# Designing a nanobody against a DUF2218 protein

The target was a DUF2218 domain-containing protein from Frigoribacterium.

Target sequence: MIAMSALVRPTAGIRPVRQLEQSLRRDYESVPVTPHRFLVRFADGPVLITDELGSLRVDVVVSDERAARHFEDSFRTEIAVRLEEGSLDVSWSRPATVPQPLR

Starting nanobody, numbered sequentially along the chain: EVQLVESGGGVVQPGGSLRLSCAASGFTFSYRAMHWVRQAPGKGPEWVSSISGGGDSTLYADSVKGRFTISRDNSKNTLYLQMNSLRPEDTALYYCARTLSAFLSADPKPIRIDYSSQGTLVTVSS

All structures and binding outcomes here were computed predictions, not measurements.

## Candidate 1: S to R at position 52, S to R at 105, D to E at 107

Together, these changes were predicted to be unfavorable for binding. Binder S52 and S105 had only grazed the target, while D107 lay against the like-charged target E29. The candidate could not be placed reliably, so its contacts were unknown. The long arginines may have crowded the interface, and glutamate kept the negative charge at 107. The starting design remained the incumbent, the best so far.

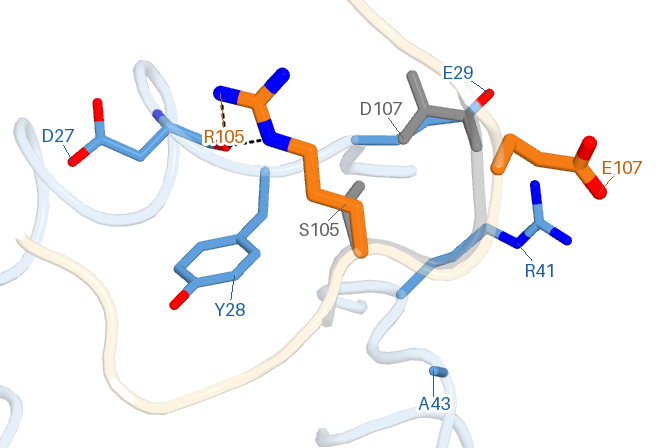
S to R at position 105 and D to E at 107 near target Y28, E29 and R41, with old side chains gray, new ones orange and target residues blue. Only one of the repeated predictions is pictured each time, with dashes for its possible hydrogen bonds; the text counts only contacts that most of the models share.

## Candidate 2: L to Q at position 100

In this binder, glutamine at 100 was predicted to boost binding. Both side chains rested against target V81, so that contact did not explain the gain. A polar amide might suit a partly exposed position better than leucine. Q100 was carried forward in the new incumbent.

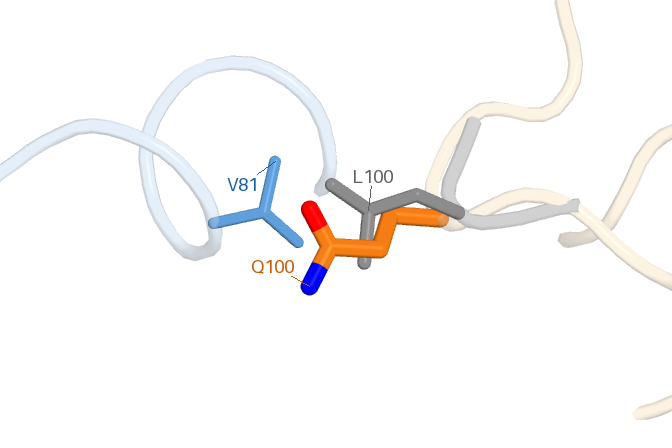
L to Q at position 100, beside target V81.

## Candidate 3: L to G at position 104, S to K at 105, R to K at 112

Predicted binding of the target deteriorated sharply after these changes. In the incumbent, L104 made a backbone-to-backbone hydrogen bond with target A43, and S105 touched target Y28 and hydrogen-bonded to the E29 backbone. Binder R112 formed a salt bridge with target D27, close to the like-charged R26. No dependable complex emerged for the candidate. Glycine may have loosened the loop, but its effect could not be separated from those of the lysines. The incumbent stood.

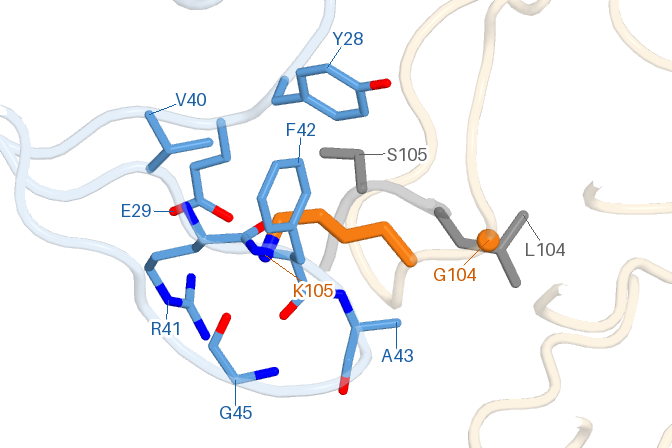
L to G at position 104 and S to K at 105, laid onto the incumbent's pose near target Y28, E29 and A43.

## Candidate 4: S to D at position 105

Aspartate at 105 was computed to be unfavorable for binding. The serine had sat against target Y28 and hydrogen-bonded to the backbone of E29. The candidate's placement was uncertain, but a negative charge plausibly fitted poorly near the acidic target residues D27 and E29. The change was dropped.

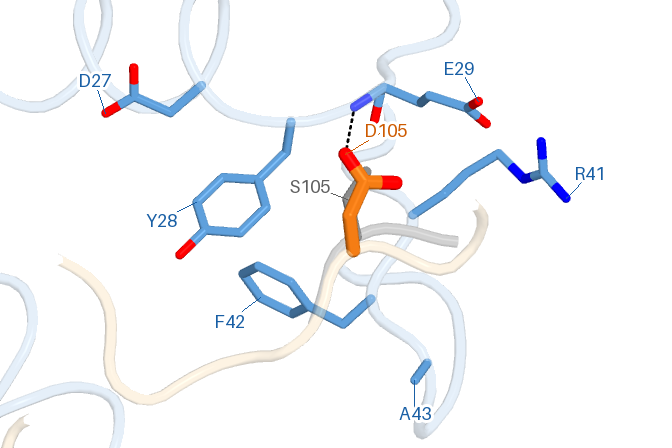
S to D at position 105, near target D27, Y28 and E29.

## Candidate 5: F to L at position 103, S to P at 105, P to F at 110

In this binder, the combination boosted predicted binding. Binder F103 had touched target Y28, F42, F71, S74, F75 and E78, of which the smaller leucine kept F42, F71 and S74. Binder P105 stayed against target Y28 without serine's hydrogen bond. At 110, where proline had made no steady contact, phenylalanine reached target Y28 and E29.

Elsewhere, binder Y31 moved from target D73 to T77, and binder A106 gained contact with target F42. Target A43 gained a contact from binder L59 but lost a hydrogen bond from S57. Proline may have stiffened the loop while the new ring covered more surface, although no change could be credited alone. All three entered the incumbent.

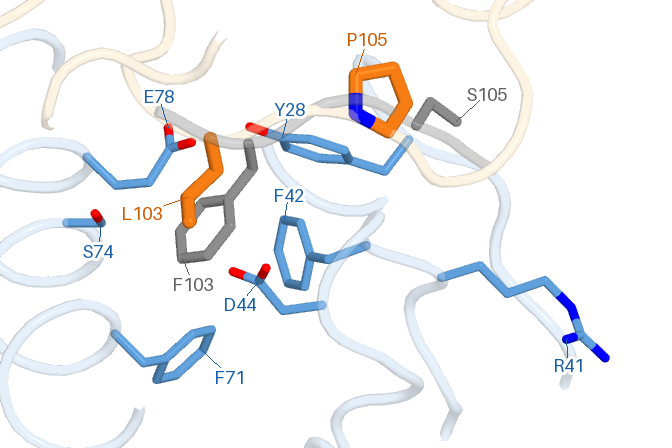
F to L at position 103 and S to P at 105, among target Y28, F42, F71 and S74.

## Candidate 6: S to K at position 101, L to V at 103, A to R at 106

Modelled binding deteriorated greatly after these changes. Binder S101 had hydrogen-bonded to target Y28 and E78, and L103 had nestled against target F42, F71 and S74. Binder A106 had lain along target R41 and F42, pairing backbones with R41. The candidate had no trustworthy placement. Arginine beside R41 may have brought repulsion and crowding, and valine may have fallen short of the aromatic patch. None of the changes was kept.

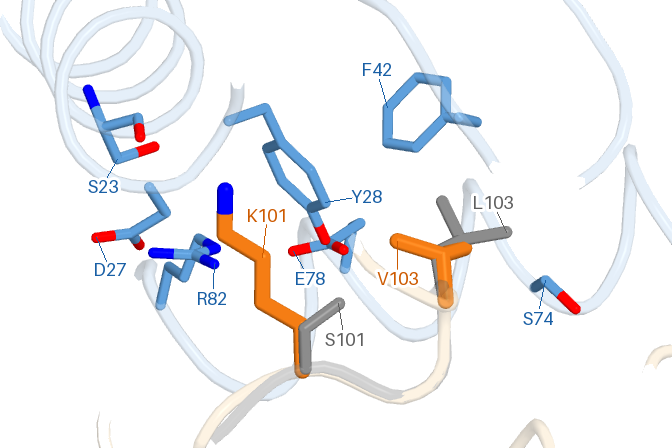
S to K at position 101 and L to V at 103, laid onto the incumbent's pose near target Y28, F42 and E78.

## Candidate 7: D to A at position 56, P to Y at 105, A to M at 106

This set was predicted to be strongly unfavorable for binding. Binder D56 had formed a salt bridge with target R66 and a hydrogen bond with H70, neither of which an alanine side chain could supply. Tyrosine and methionine added bulk where compact residues had met target Y28, R41 and F42. Either factor might have mattered, but there was no reliable complex to inspect. The incumbent was retained.

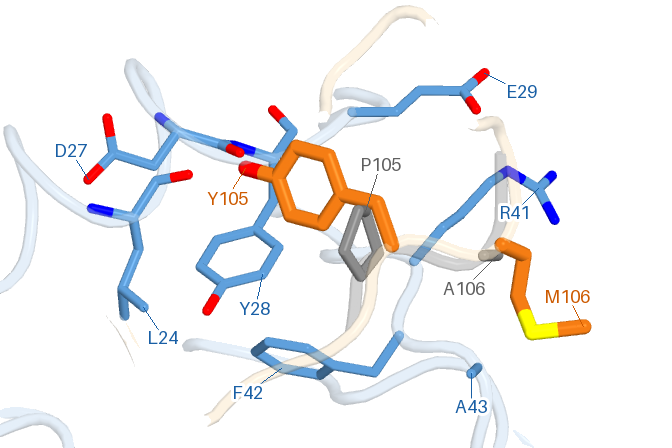
P to Y at position 105 and A to M at 106, laid onto the incumbent's pose near target Y28, R41 and F42.

## Candidate 8: S to F at position 52

In this binder, phenylalanine at 52 was predicted to reduce binding. Serine had only brushed target H70, whereas the ring pressed against both H70 and D44. Farther away, binder L103 exchanged target F71 for Y28, and target E78 traded its hydrogen bond with binder S101 for bonds to the backbones of A102 and L103. Covering the charged D44 with a nonpolar ring may have cost more than the added contact returned. S52 stayed.

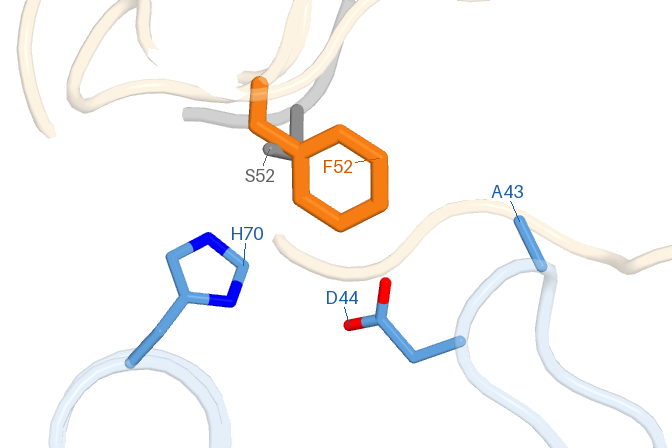
S to F at position 52, beside target A43, D44 and H70.

## Candidate 9: Q to F at position 100

Predicted binding remained comparable after the change to phenylalanine. The ring kept glutamine's contact with target V81 and also reached R82, while binder R112 came near the like-charged target R26. These effects may have offset each other. With leucine also having trailed glutamine, a hydrophobic side chain seemed to offer no advantage here. The incumbent kept Q100.

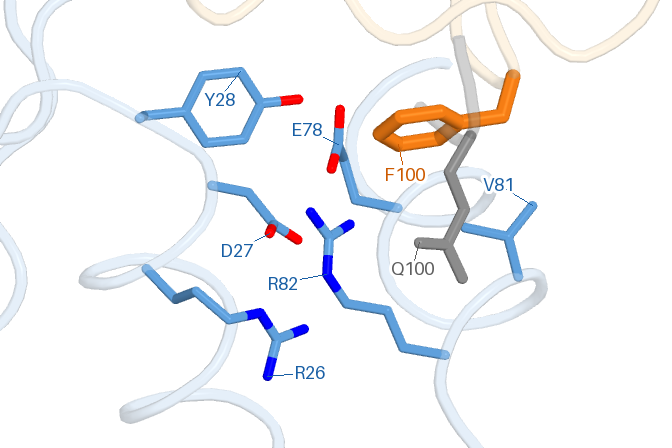
Q to F at position 100, near target V81 and R82.

## Candidate 10: G to N at position 55, L to I at 59, P to M at 105

These changes were computed to be highly unfavorable for binding. Binder N55 hydrogen-bonded to target H70, where glycine had made no steady contact. Binder I59 largely withdrew from target A43, and M105 touched target Y28 as proline had. Among other rearrangements, binder D56 lost its salt bridge with target R66, and L103 lost target F71. Replacing glycine may have distorted the neighboring D56, though that change was not isolated. The candidate was set aside.

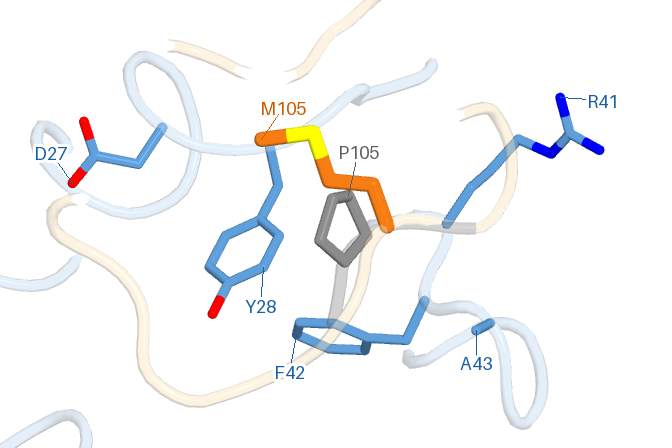
P to M at position 105, near target Y28, R41 and F42.

## Candidate 11: Q to P at position 100, L to F at 103, L to P at 104

In this binder, these changes reduced predicted binding. P100 retained little of glutamine's contact with target V81. Binder F103 kept leucine's partners and added target Y28 and E78, while P104 preserved the backbone hydrogen bond with target A43. Binder S101 switched a hydrogen bond from target E78 to R82, and A106 lost target F42. The added prolines may have strained the loop despite the broader contact at 103. The incumbent was unchanged.

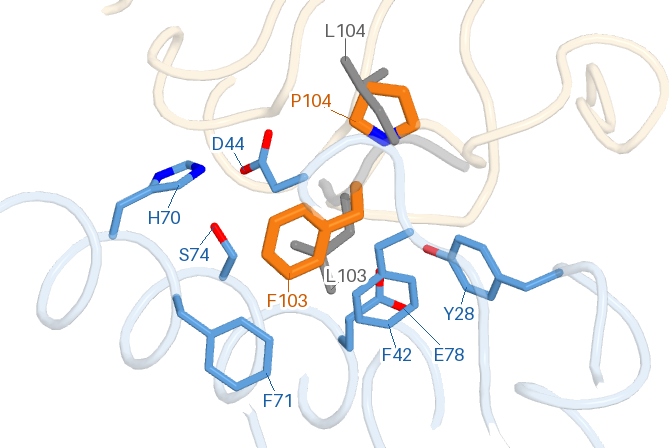
L to F at position 103 and L to P at 104, among target Y28, F42, F71 and E78.

## Candidate 12: S to Y at position 101, L to Y at 103, P to M at 105

Computed binding of the target deteriorated after these changes. Binder Y101 lay against target D27 and Y28, giving up serine's hydrogen bonds to Y28 and E78. Binder Y103 spread farther than leucine and hydrogen-bonded to the backbone of target F75, and M105 reached target E29 as well as Y28. However, binder D56, A106 and F110 lost their respective interactions with target R66, F42 and Y28. Fitting the larger side chains may have displaced other parts of the binder. The incumbent held.

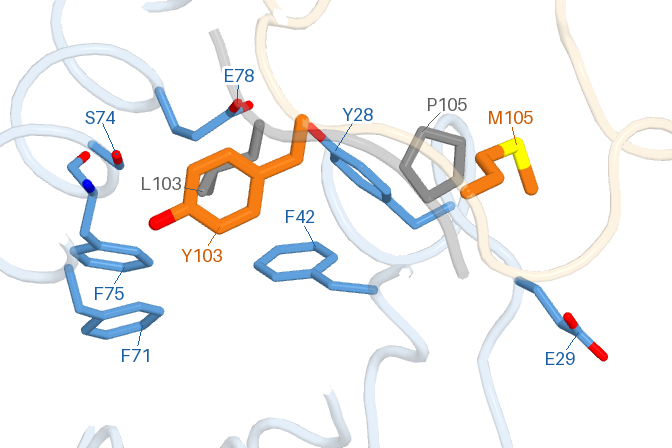
L to Y at position 103 and P to M at 105, near target Y28, E29, F42 and F75.

## Candidate 13: F to L at position 110

Leucine at 110 was predicted to be neutral for binding. Like phenylalanine, it touched target Y28 and E29, suggesting that this contact did not require an aromatic ring. Binder D107 no longer sat near the like-charged target E29, with no evident net benefit. F110 was retained.

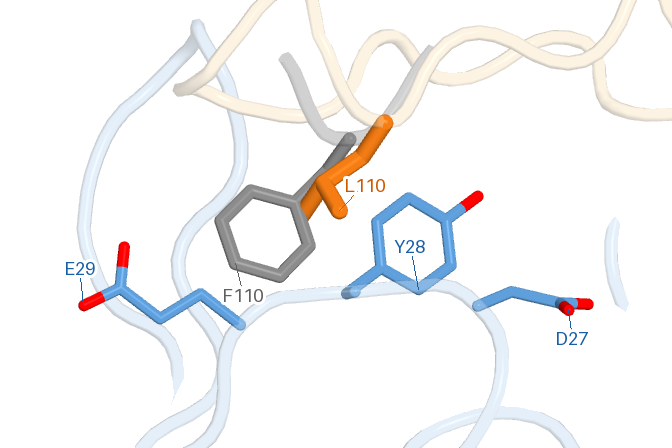
F to L at position 110, beside target D27, Y28 and E29.

## Candidate 14: A to V at position 102

In this binder, valine at 102 was predicted to boost binding greatly. Alanine had touched only target T77. Valine fitted against S74, T77, E78 and V81, along one face of a target helix, and its backbone hydrogen-bonded to E78. Binder Y31 shifted from target T77 to D73 and S74, and S52 gained a hydrogen bond to target D44. Binder L59 lost target A43, and S101 lost its hydrogen bond to target Y28.

The backbone bond to E78 had also appeared in candidates that fared worse, so the likelier explanation was that the small branched side chain filled space along the helix. V102 joined the incumbent.

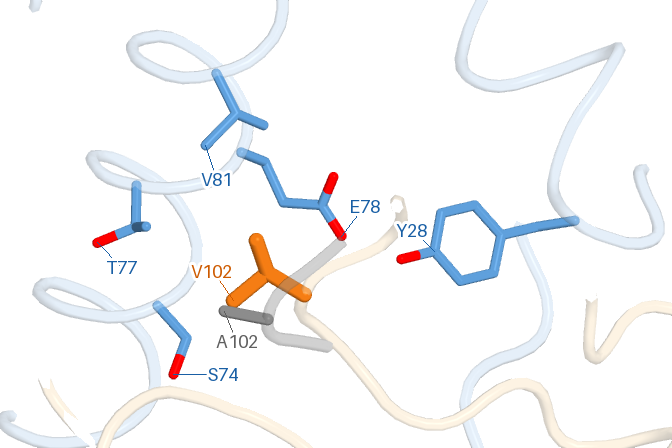
A to V at position 102, beside target S74, T77, E78 and V81.

## Candidate 15: G to Q at position 54, S to K at 57, L to F at 103

Predicted binding deteriorated steeply after these changes. Binder G54 had skirted target R66 and H70, S57 had hydrogen-bonded to target D44 and the A43 backbone, and L103 had touched target Y28, F42, S74 and E78. The candidate could not be positioned with confidence. Since earlier designs had accommodated F103, the longer side chains at 54 and 57 were plausible causes, although the ring might have fitted differently beside V102. Nothing was carried forward.

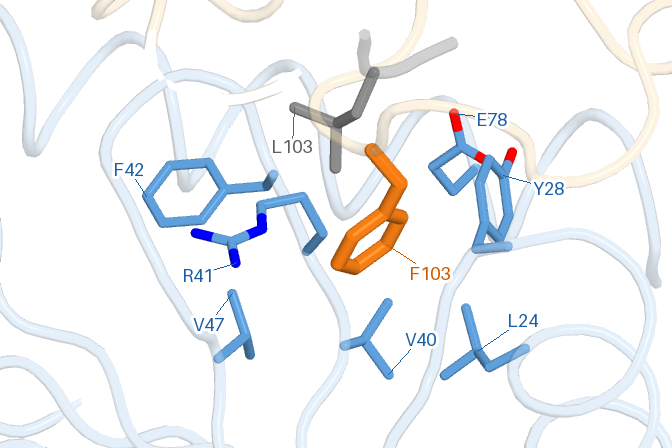
L to F at position 103, near target Y28, F42 and E78.

## Candidate 16: G to Y at position 54, S to D at 101, L to V at 104

This combination was modelled as very unfavorable for binding. The incumbent had no side chain at 54, near target R66 and H70, while its S101 touched target Y28 and its L104 paired backbones with target A43. No credible arrangement was found for the candidate. Tyrosine may have been too bulky, aspartate may have repelled target E78, or valine may have disturbed the pairing. The incumbent remained.

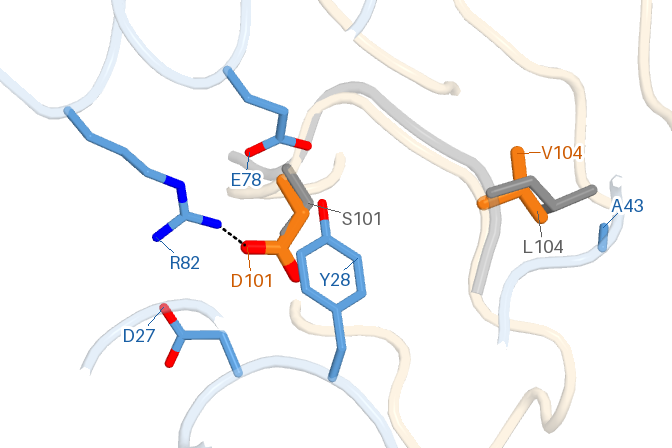
S to D at position 101 and L to V at 104, near target Y28, A43 and E78.

## Candidate 17: V to K at position 102, L to I at 103, L to V at 104

In this binder, these changes were expected to reduce binding severely. The replaced residues had linked the target helix around E78 with target Y28, F42 and A43. The new contacts could not be established. A long, charged lysine probably suited valine's niche poorly, and branching near the backbone at 103 and 104 may have added strain. The changes were discarded.

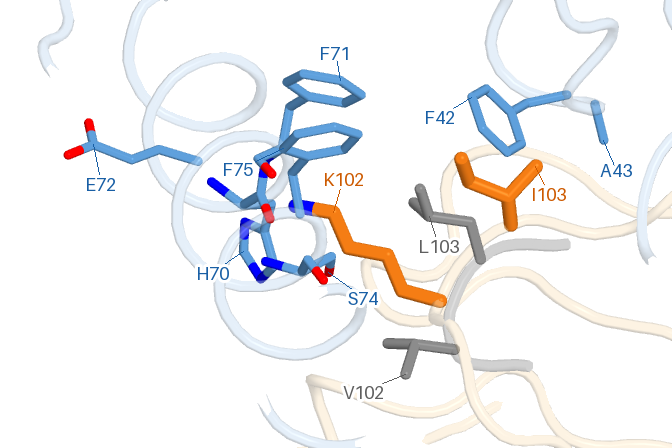
V to K at position 102 and L to I at 103, laid onto the incumbent's pose near target F42, F71 and S74.

## The final design

Candidate 14 was the best overall, with a confidently modelled interface and far better predicted binding than the start. It carried L to Q at position 100, A to V at 102, F to L at 103, S to P at 105 and P to F at 110.

Final sequence: EVQLVESGGGVVQPGGSLRLSCAASGFTFSYRAMHWVRQAPGKGPEWVSSISGGGDSTLYADSVKGRFTISRDNSKNTLYLQMNSLRPEDTALYYCARTQSVLLPADPKFIRIDYSSQGTLVTVSS

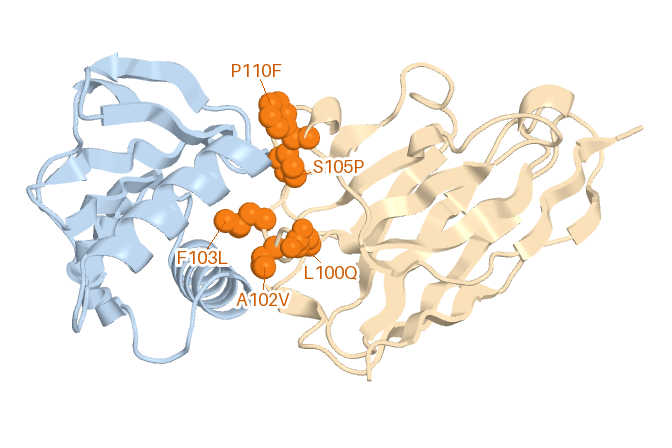
The whole final complex, with the target pale blue, the binder pale orange and side chains that differ from the start as orange spheres.

## What this target wanted from a binder

The predictions favored a closely fitting loop across binder positions 100 to 106. The clearest preference was for valine at 102, a small branched hydrophobe against the target helix from S74 to V81. Leucine at 103 met target Y28 and F42, while binder L104 and A106 paired backbones with target A43 and R41. Glutamine served at 100, with phenylalanine about equal. The best design surrounded target Y28 with compact residues at 101 and 105 and a hydrophobe at 110, though L103, P105 and F110 earned their places only as a group.

Polar contacts completed the modelled interface. Binder S52 and S57 hydrogen-bonded to target D44, the backbone of binder Y31 bonded to target S74, and binder D56 and R112 formed salt bridges with target R66 and D27, respectively.

The predictions disfavored a bulky ring at 52 and a negative charge at 105. With less certainty, because the changes came in groups, they also disfavored replacing the glycines at 54 and 55, losing the D56 salt bridge, and putting large or charged side chains at 101, 102, 105 or 106.